Antibody Fv variants against the SET domain of mouse EHMT1

Target, the SET domain of histone-lysine N-methyltransferase EHMT1: ARLQLYRTQDMGWGVRSLQDIPLGTFVCEYVGELISDSEADVREEDSYLFDLDNKDGEVYCIDARFYGNVSRFINHHCEPNLVPVRVFMSHQDLRFPRIAFFSTRLIQAGEQLGFDYG

Starting Fv, heavy and light chains: VH: EVQLVESGGGLVQPGGSLRLSCAASGFTFSGYDMNWVRQAPGKGLEWVGEINGAVPTGTTHYAESVKGRFTISRDDSKNSLYLQMNSLKTEDTAVYYCARTAIDDSDEVSIYTGIDPWGQGTTVTVSS VL: DIVMTQTPLSLSVTPGQPASISCKSSQSLVYFGVIGPLNWVLQKPGQSPQRLIYEASKRDSGVPDRFSGSGSGTDFTLKISRVEAEDVGVYYCMQIVSSITFGQGTKLEIK

Predicted structure:
Amino acid sequence: ARLQLYRTQDMGWGVRSLQDIPLGTFVCEYVGELISDSEADVREEDSYLFDLDNKDGEVYCIDARFYGNVSRFINHHCEPNLVPVRVFMSHQDLRFPRIAFFSTRLIQAGEQLGFDYG
Amino acid sequence: EVQLVESGGGLVQPGGSLRLSCAASGFTFSGYDMNWVRQAPGKGLEWVGEINGAVPTGTTHYAESVKGRFTISRDDSKNSLYLQMNSLKTEDTAVYYCARTAIDDSDEVSIYTGIDPWGQGTTVTVSS
Amino acid sequence: DIVMTQTPLSLSVTPGQPASISCKSSQSLVYFGVIGPLNWVLQKPGQSPQRLIYEASKRDSGVPDRFSGSGSGTDFTLKISRVEAEDVGVYYCMQIVSSITFGQGTKLEIK
């Protein structure tokens, strides 16, 4: 294993690295249910929504509340060690990028992962 | 072979203090979260607290019933877990078990799966 | 804290007969498969506890296949298809989602 889901000091959940991660390394994808902006607006819980920021039409979100991976447990940090990057696969509809987290510096083993929720 | 062996139990008066130890072997102790779980005579199991194996700090969490009175610590160089019990009450009378947080690390993400294994227990009796 | 409630608290079973133990949680234990939500633990007489089932339904190494776990959300069940003398003891469910809490225990005895 490279990552670990662990219990933080305040009894919430967080994700930490189990090994050193060099600068600029792919860490994980923010996985969830692809939904429209209008469906996202009617959902009661929005803590796990990630906006895809479509400019020219329908705006879409990834909702990791019910269908997701470890990335939903990555906490907010003002000085983050991860950055989300939009990734467009060959032949992919440009409205539906995938969200990949990359390291912004060397992440030491045991260090909690975080990104700026913005 | 993974082994956890508790020691330090005994008879103590209410208001007194006692320090329990747990010697671990057969696994990389520093890589695992550890727990204390107790069982009062004729009663069920009650979680006392945990200490993380994460570097750089051994973050601790406690059951409300012991918060402020009990302190969990570890010494990874000695593969040892400790429980300092202060301001003891008669309701603290129990067998105290040292137990390891189990993980499944077969995939990219390591997850907690429960508590396994458990030590043999050490008995603390708080009585006047 | 998440309260774990077991029923029954005591069971007397003729050898070879099935047994079933229920565990209910005060909150849903559903996670996206990332956190093992429920364990079953057996404490045989005079022994320390030992884990039987993790992630609600997965048997630990060396646990006989007559033990099976099932359930999700708030309702979980441990079944023993044919009880044997060695199965005597107290069975606990436990959760690891929010701190750690145990059910009250179910004492299994042979008739």

The site centers on target strand residues Leu3 to Thr8, along with Trp13, Arg16 and the helical residues Val70, Arg72 and Phe73. Heavy CDR3 pairs with the strand backbone, heavy Asp33 and Glu50 form salt bridges with target Arg16 and Arg7 respectively, and light CDR1 lies against the helical patch. Numbering is sequential along each chain. All structures here are computed, so every binding effect is a prediction rather than a measurement.

1. The first round tests light V97L in CDR3, where the valine backbone hydrogen-bonds to target Trp13. Under this mutation, predicted affinity does not appreciably move, and the starting Fv remains the current lead. The leucine backbone bonds to target Arg7 as well as Trp13, while light Phe32 loses target Ala64 and Arg65. A contact made through the backbone probably tolerates either side chain.

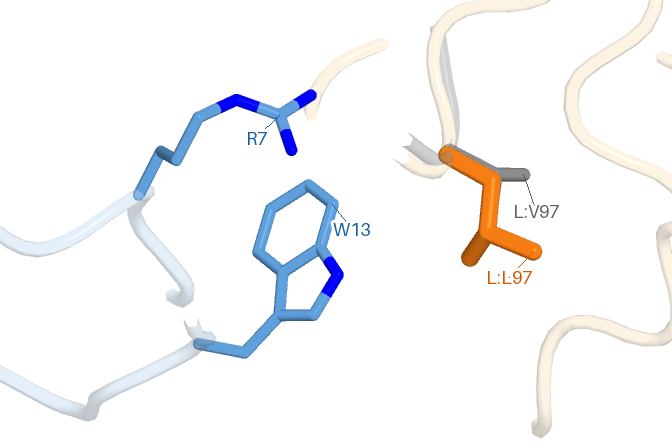
Light V97L near target Arg7 and Trp13, with the old side chain gray, the new one orange and target residues blue. These views use one predicted model apiece and draw its polar contacts as dashes; the description keeps to bonds found in a majority of the models.

2. Heavy I103Y replaces a CDR3 isoleucine that only grazes target Gln4. When it is modeled, the complex is stabilized, and this variant becomes the current lead. Tyr103 rests against target Gln4 and hydrogen-bonds to Arg16. Heavy Ala54 and Val55 pick up target Gly110, and heavy Ser110 bonds to target Gln4, although heavy Glu108 loses contacts with target Arg2 and Leu3. The larger ring plausibly fills space that isoleucine leaves open.

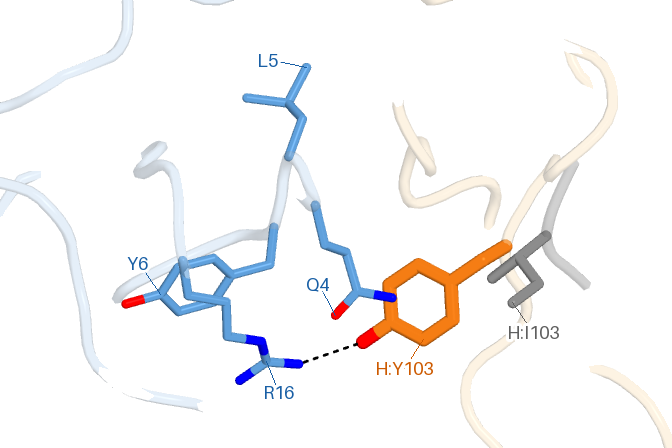
Heavy I103Y with target Gln4, Leu5, Tyr6 and Arg16.

3. Heavy V55I enlarges a CDR2 valine that touches target Gly110 and shares a backbone hydrogen bond with it. Predicted affinity afterward stands level with that of the current lead, which keeps valine. Ile55 only skims target Gln108 to Glu111, suggesting that the lost bond contributes little.

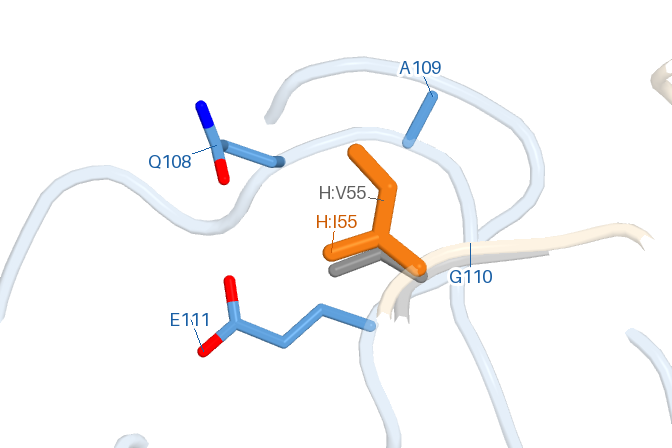
Heavy V55I with target Gln108 through Glu111.

4. Heavy D107I removes a CDR3 charge in marginal contact with target Ala1. Introduce it and what you get is a decline in predicted binding, so aspartate stays. Isoleucine hardly reaches Ala1 either. Heavy CDR2 loses contacts with target Gly110, while others form at target Val70, Arg7 and Trp13. These mixed shifts do not clearly explain the decline, though exposing a hydrophobic side chain to water may be costly.

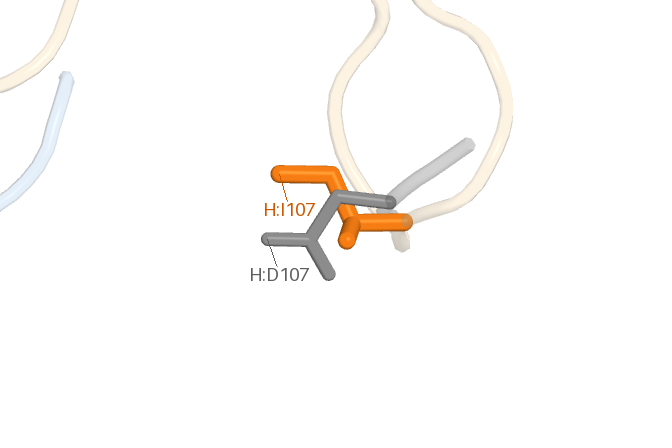
Heavy D107I, with no target residue close enough to draw.

5. Heavy Y103F removes the hydroxyl from the tyrosine that lies on target Gln4 and bonds to Arg16. The predicted result is parity, and the current lead retains tyrosine. Phe103 still covers Gln4, but both it and heavy Asn52 are left without their hydrogen bonds to target Arg16. Light Phe32 gains target Tyr48 and Arg72. The ring appears to matter more than its hydroxyl.

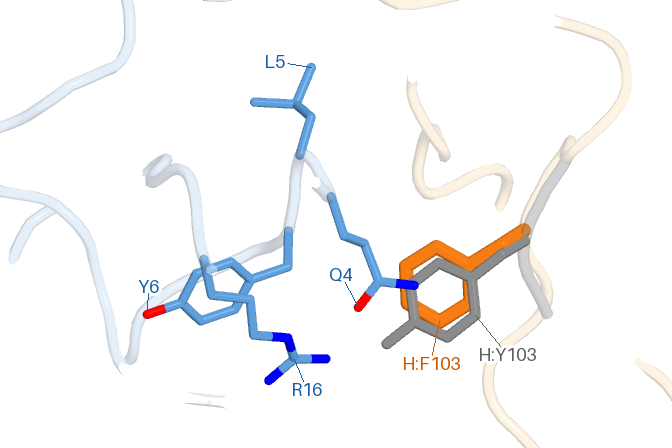
Heavy Y103F with target Gln4, Leu5, Tyr6 and Arg16.

6. Light F32K changes a CDR1 phenylalanine that, in the current lead, sits against target Phe73. The variant is predicted to engage the target more strongly than the lead does, and it is carried forward. Lys32 contacts target Tyr48 and Phe73, and its backbone bonds to Arg72. Light Val34 gains packing with target Trp13 and Phe73, and light Ile96 with Trp13. Lysine's flexible hydrocarbon stem may preserve nonpolar contact while letting the loop settle closer.

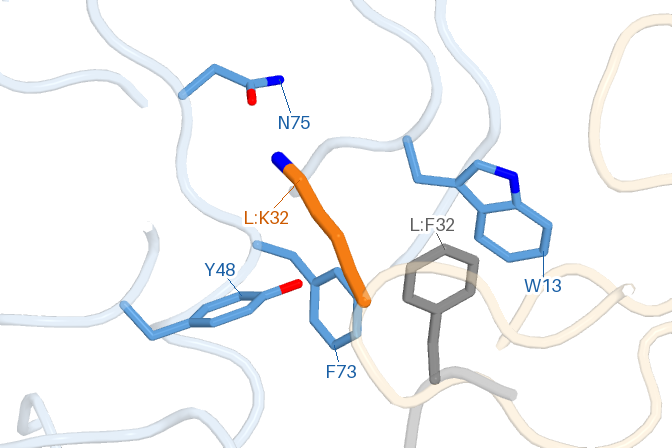
Light F32K, with the old binder laid onto the new pose, beside target Trp13, Tyr48, Phe73 and Asn75.

7. Heavy A54D puts an acid in place of a CDR2 alanine touching target Arg16 and Gly110. Under this mutation, computed affinity holds about steady, and alanine is kept. Asp54 forms a salt bridge with Arg16 and still meets Gly110. The cost of stripping water from the charges may cancel their attraction.

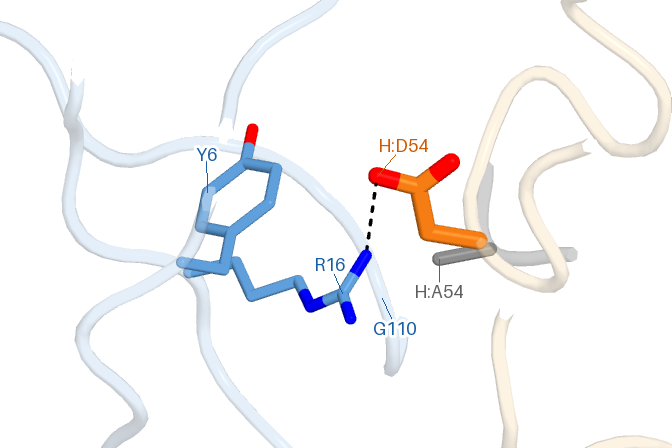
Heavy A54D with target Tyr6, Arg16 and Gly110.

8. Heavy Y103F returns, now alongside light Lys32, with the tyrosine still contacting target Gln4 and Arg16. When it is modeled, the complex is essentially unaffected, and tyrosine stays. Phenylalanine keeps the Gln4 packing and gives up the Arg16 hydrogen bond, further evidence that this bond is dispensable.

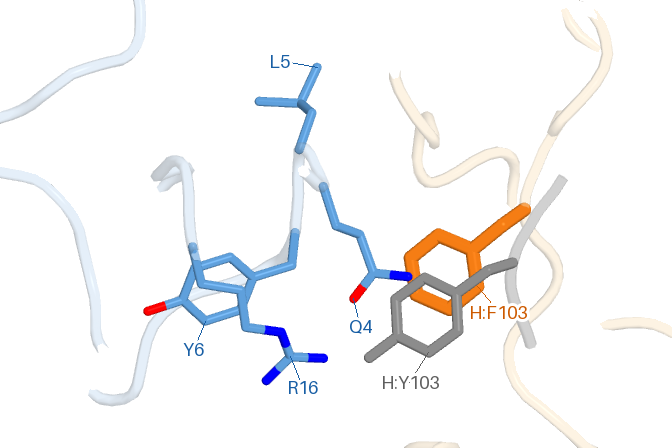
Heavy Y103F beside target Gln4, Leu5, Tyr6 and Arg16.

9. Heavy S110I alters the CDR3 serine that pairs backbone to backbone with target Leu3 and Leu5, and that both touches and hydrogen-bonds to Gln4. Predicted affinity stands far below that of the current lead, so the mutation is dropped. No reliable bound arrangement emerges, leaving its contacts unknown. A bulky, branched side chain may obstruct the close approach that strand pairing requires.

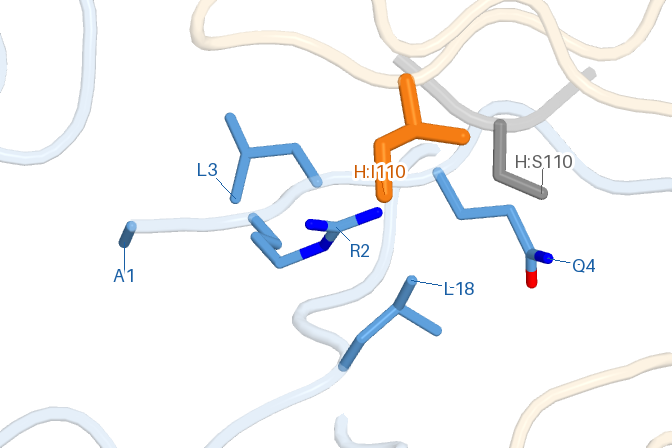
Heavy S110I with target Ala1 through Gln4, and Leu18.

10. Heavy S110T adds a methyl group to the same serine, which holds target Leu3, Gln4 and Leu5. Introduce it and predicted binding declines steeply, so serine remains. Threonine preserves the backbone pairing and the hydrogen bond to Gln4, but no longer packs against that residue. So small a contact change hardly accounts for the drop; a tight fit that the methyl strains is one possibility.

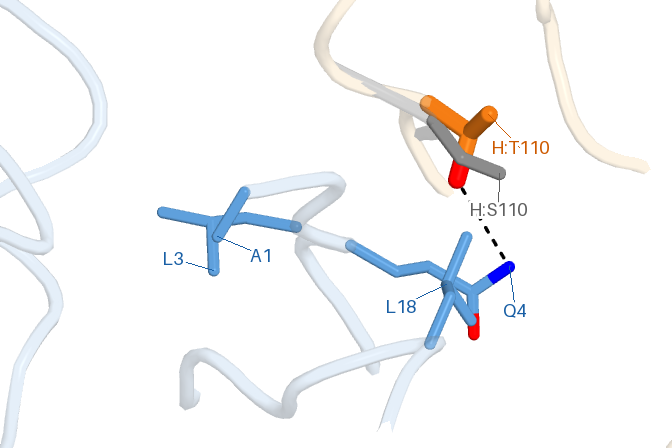
Heavy S110T with target Ala1, Leu3, Gln4 and Leu18.

11. Heavy G53I gives a side chain to a CDR2 position with no consistent target contact. The result is a gain in predicted affinity, and the mutation joins the current lead. Ile53 lies against target Arg16 and Gly110. Heavy Asn52 gains a bond to the target Arg7 backbone and light Tyr31 meets target Phe73, while light Val97 loses its bond to target Trp13. Isoleucine probably fills a gap beside the nonpolar stem of Arg16.

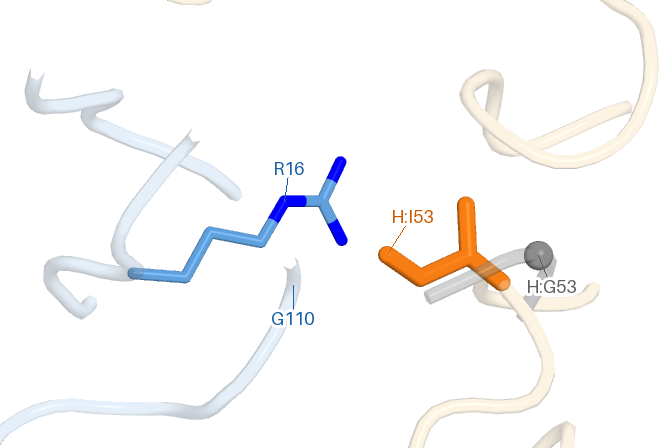
Heavy G53I with target Arg16 and Gly110.

12. Light G33F places a ring at a CDR1 glycine that just brushes target Arg72. The variant is expected to engage the target about as strongly as the current lead does, and it is not adopted. Phe33 spreads over target Arg65, Phe66, Tyr67 and Arg72, and contacts appear elsewhere at target Leu5 and Met11. However, light Tyr31 loses packing with target Trp13 and Phe73, and light Lys32 with target Tyr48. The loop seems to trade one patch for another.

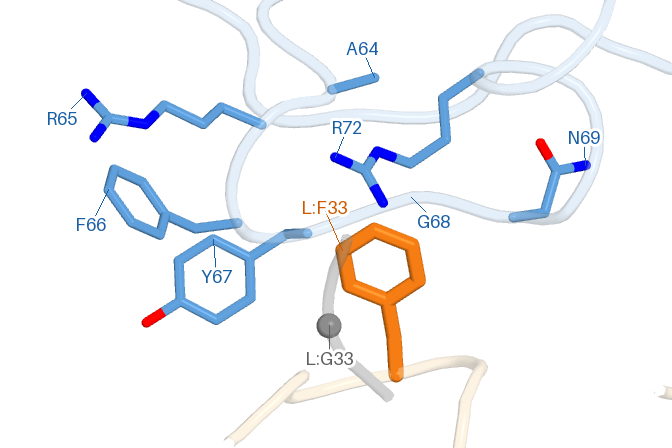
Light G33F, with the old binder laid onto the new pose, beside target Ala64 through Asn69, and Arg72.

13. Heavy S110F substitutes an aromatic ring for the serine lying along target Leu3, Gln4 and Leu5. Under this mutation, predicted affinity moves sharply downward, and the current lead is unchanged. The Fv cannot be placed on the target with any certainty. Together with isoleucine and threonine, this suggests that there is little room beyond serine.

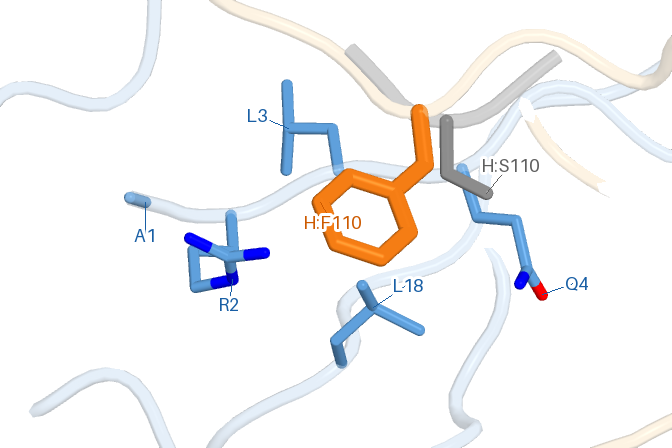
Heavy S110F with target Ala1 through Gln4, and Leu18.

14. Heavy E50R reverses the charge of the CDR2 glutamate that forms a salt bridge with target Arg7. When it is modeled, the complex is about as stable as before, and glutamate is retained. Heavy Arg50 rests against target Arg7 and hydrogen-bonds to the Thr8 backbone. These contacts may compensate for the bridge, or the bridge may contribute little to begin with.

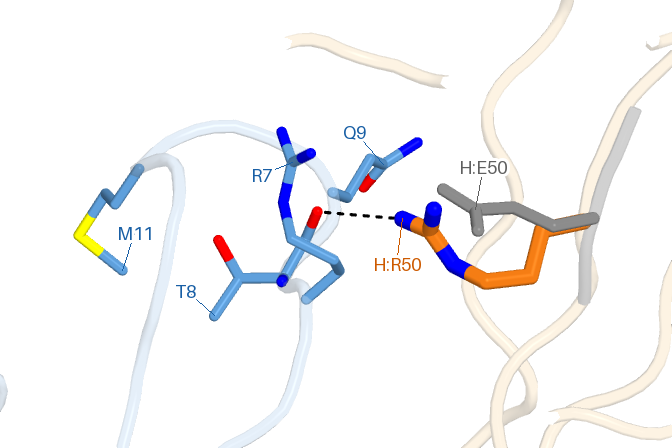
Heavy E50R with target Arg7, Thr8, Gln9 and Met11.

15. Heavy Y103E swaps the tyrosine contacting target Gln4 and Arg16 for an acid. Predicted affinity stands below that of the current lead, which keeps tyrosine. Glu103 hydrogen-bonds to Gln4 but loses the packing there and forms no salt bridge with Arg16. New contacts elsewhere, at target Leu5 and Trp13, do not make up the difference. Since phenylalanine matches tyrosine while isoleucine and glutamate trail it, a flat aromatic surface is the likely preference.

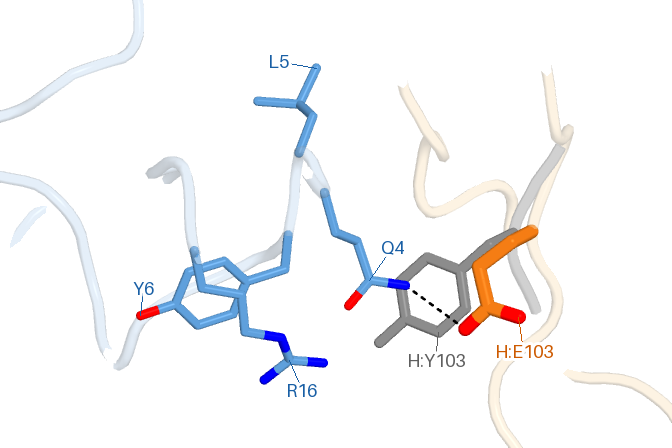
Heavy Y103E with target Gln4, Leu5, Tyr6 and Arg16.

The best design overall carries heavy I103Y, heavy G53I and light F32K. It is predicted to bind far better than the starting Fv, with moderate confidence in the modeled interface.

Final Fv: VH: EVQLVESGGGLVQPGGSLRLSCAASGFTFSGYDMNWVRQAPGKGLEWVGEINIAVPTGTTHYAESVKGRFTISRDDSKNSLYLQMNSLKTEDTAVYYCARTAYDDSDEVSIYTGIDPWGQGTTVTVSS VL: DIVMTQTPLSLSVTPGQPASISCKSSQSLVYKGVIGPLNWVLQKPGQSPQRLIYEASKRDSGVPDRFSGSGSGTDFTLKISRVEAEDVGVYYCMQIVSSITFGQGTKLEIK

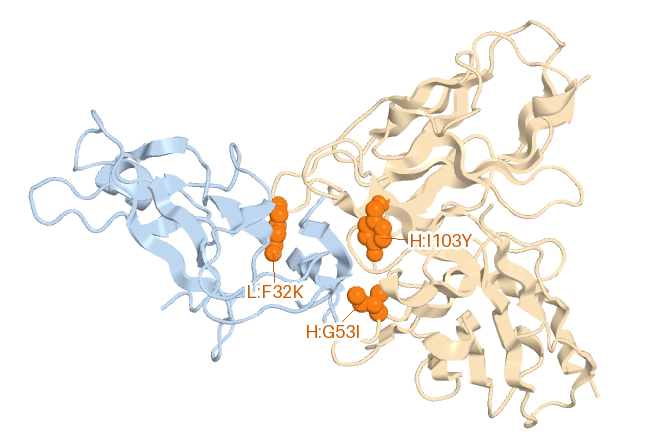
The whole final complex, with the target pale blue, the binder pale orange and side chains that differ from the start as orange spheres.

Against this target, the predictions favor a heavy CDR3 paired with the backbone of target Leu3 and Leu5, with a small serine at heavy 110. Around that anchor they favor an aromatic ring at heavy 103 against target Gln4, a nonpolar isoleucine at heavy 53 against target Arg16 and Gly110, and a flexible lysine at light 32 beside target Tyr48 and Phe73. Heavy Asp33 at target Arg16, and heavy Tyr112 and light Tyr31 at target Trp13, also line the interface, though no round varies them.

The changes to avoid are enlarging heavy Ser110, even by a methyl group, replacing the ring at heavy 103 with an acid, and turning heavy Asp107 into isoleucine. An extra salt bridge from heavy 54 brings no predicted benefit, nor does a ring at light 33, whose new contacts come at its neighbors' expense.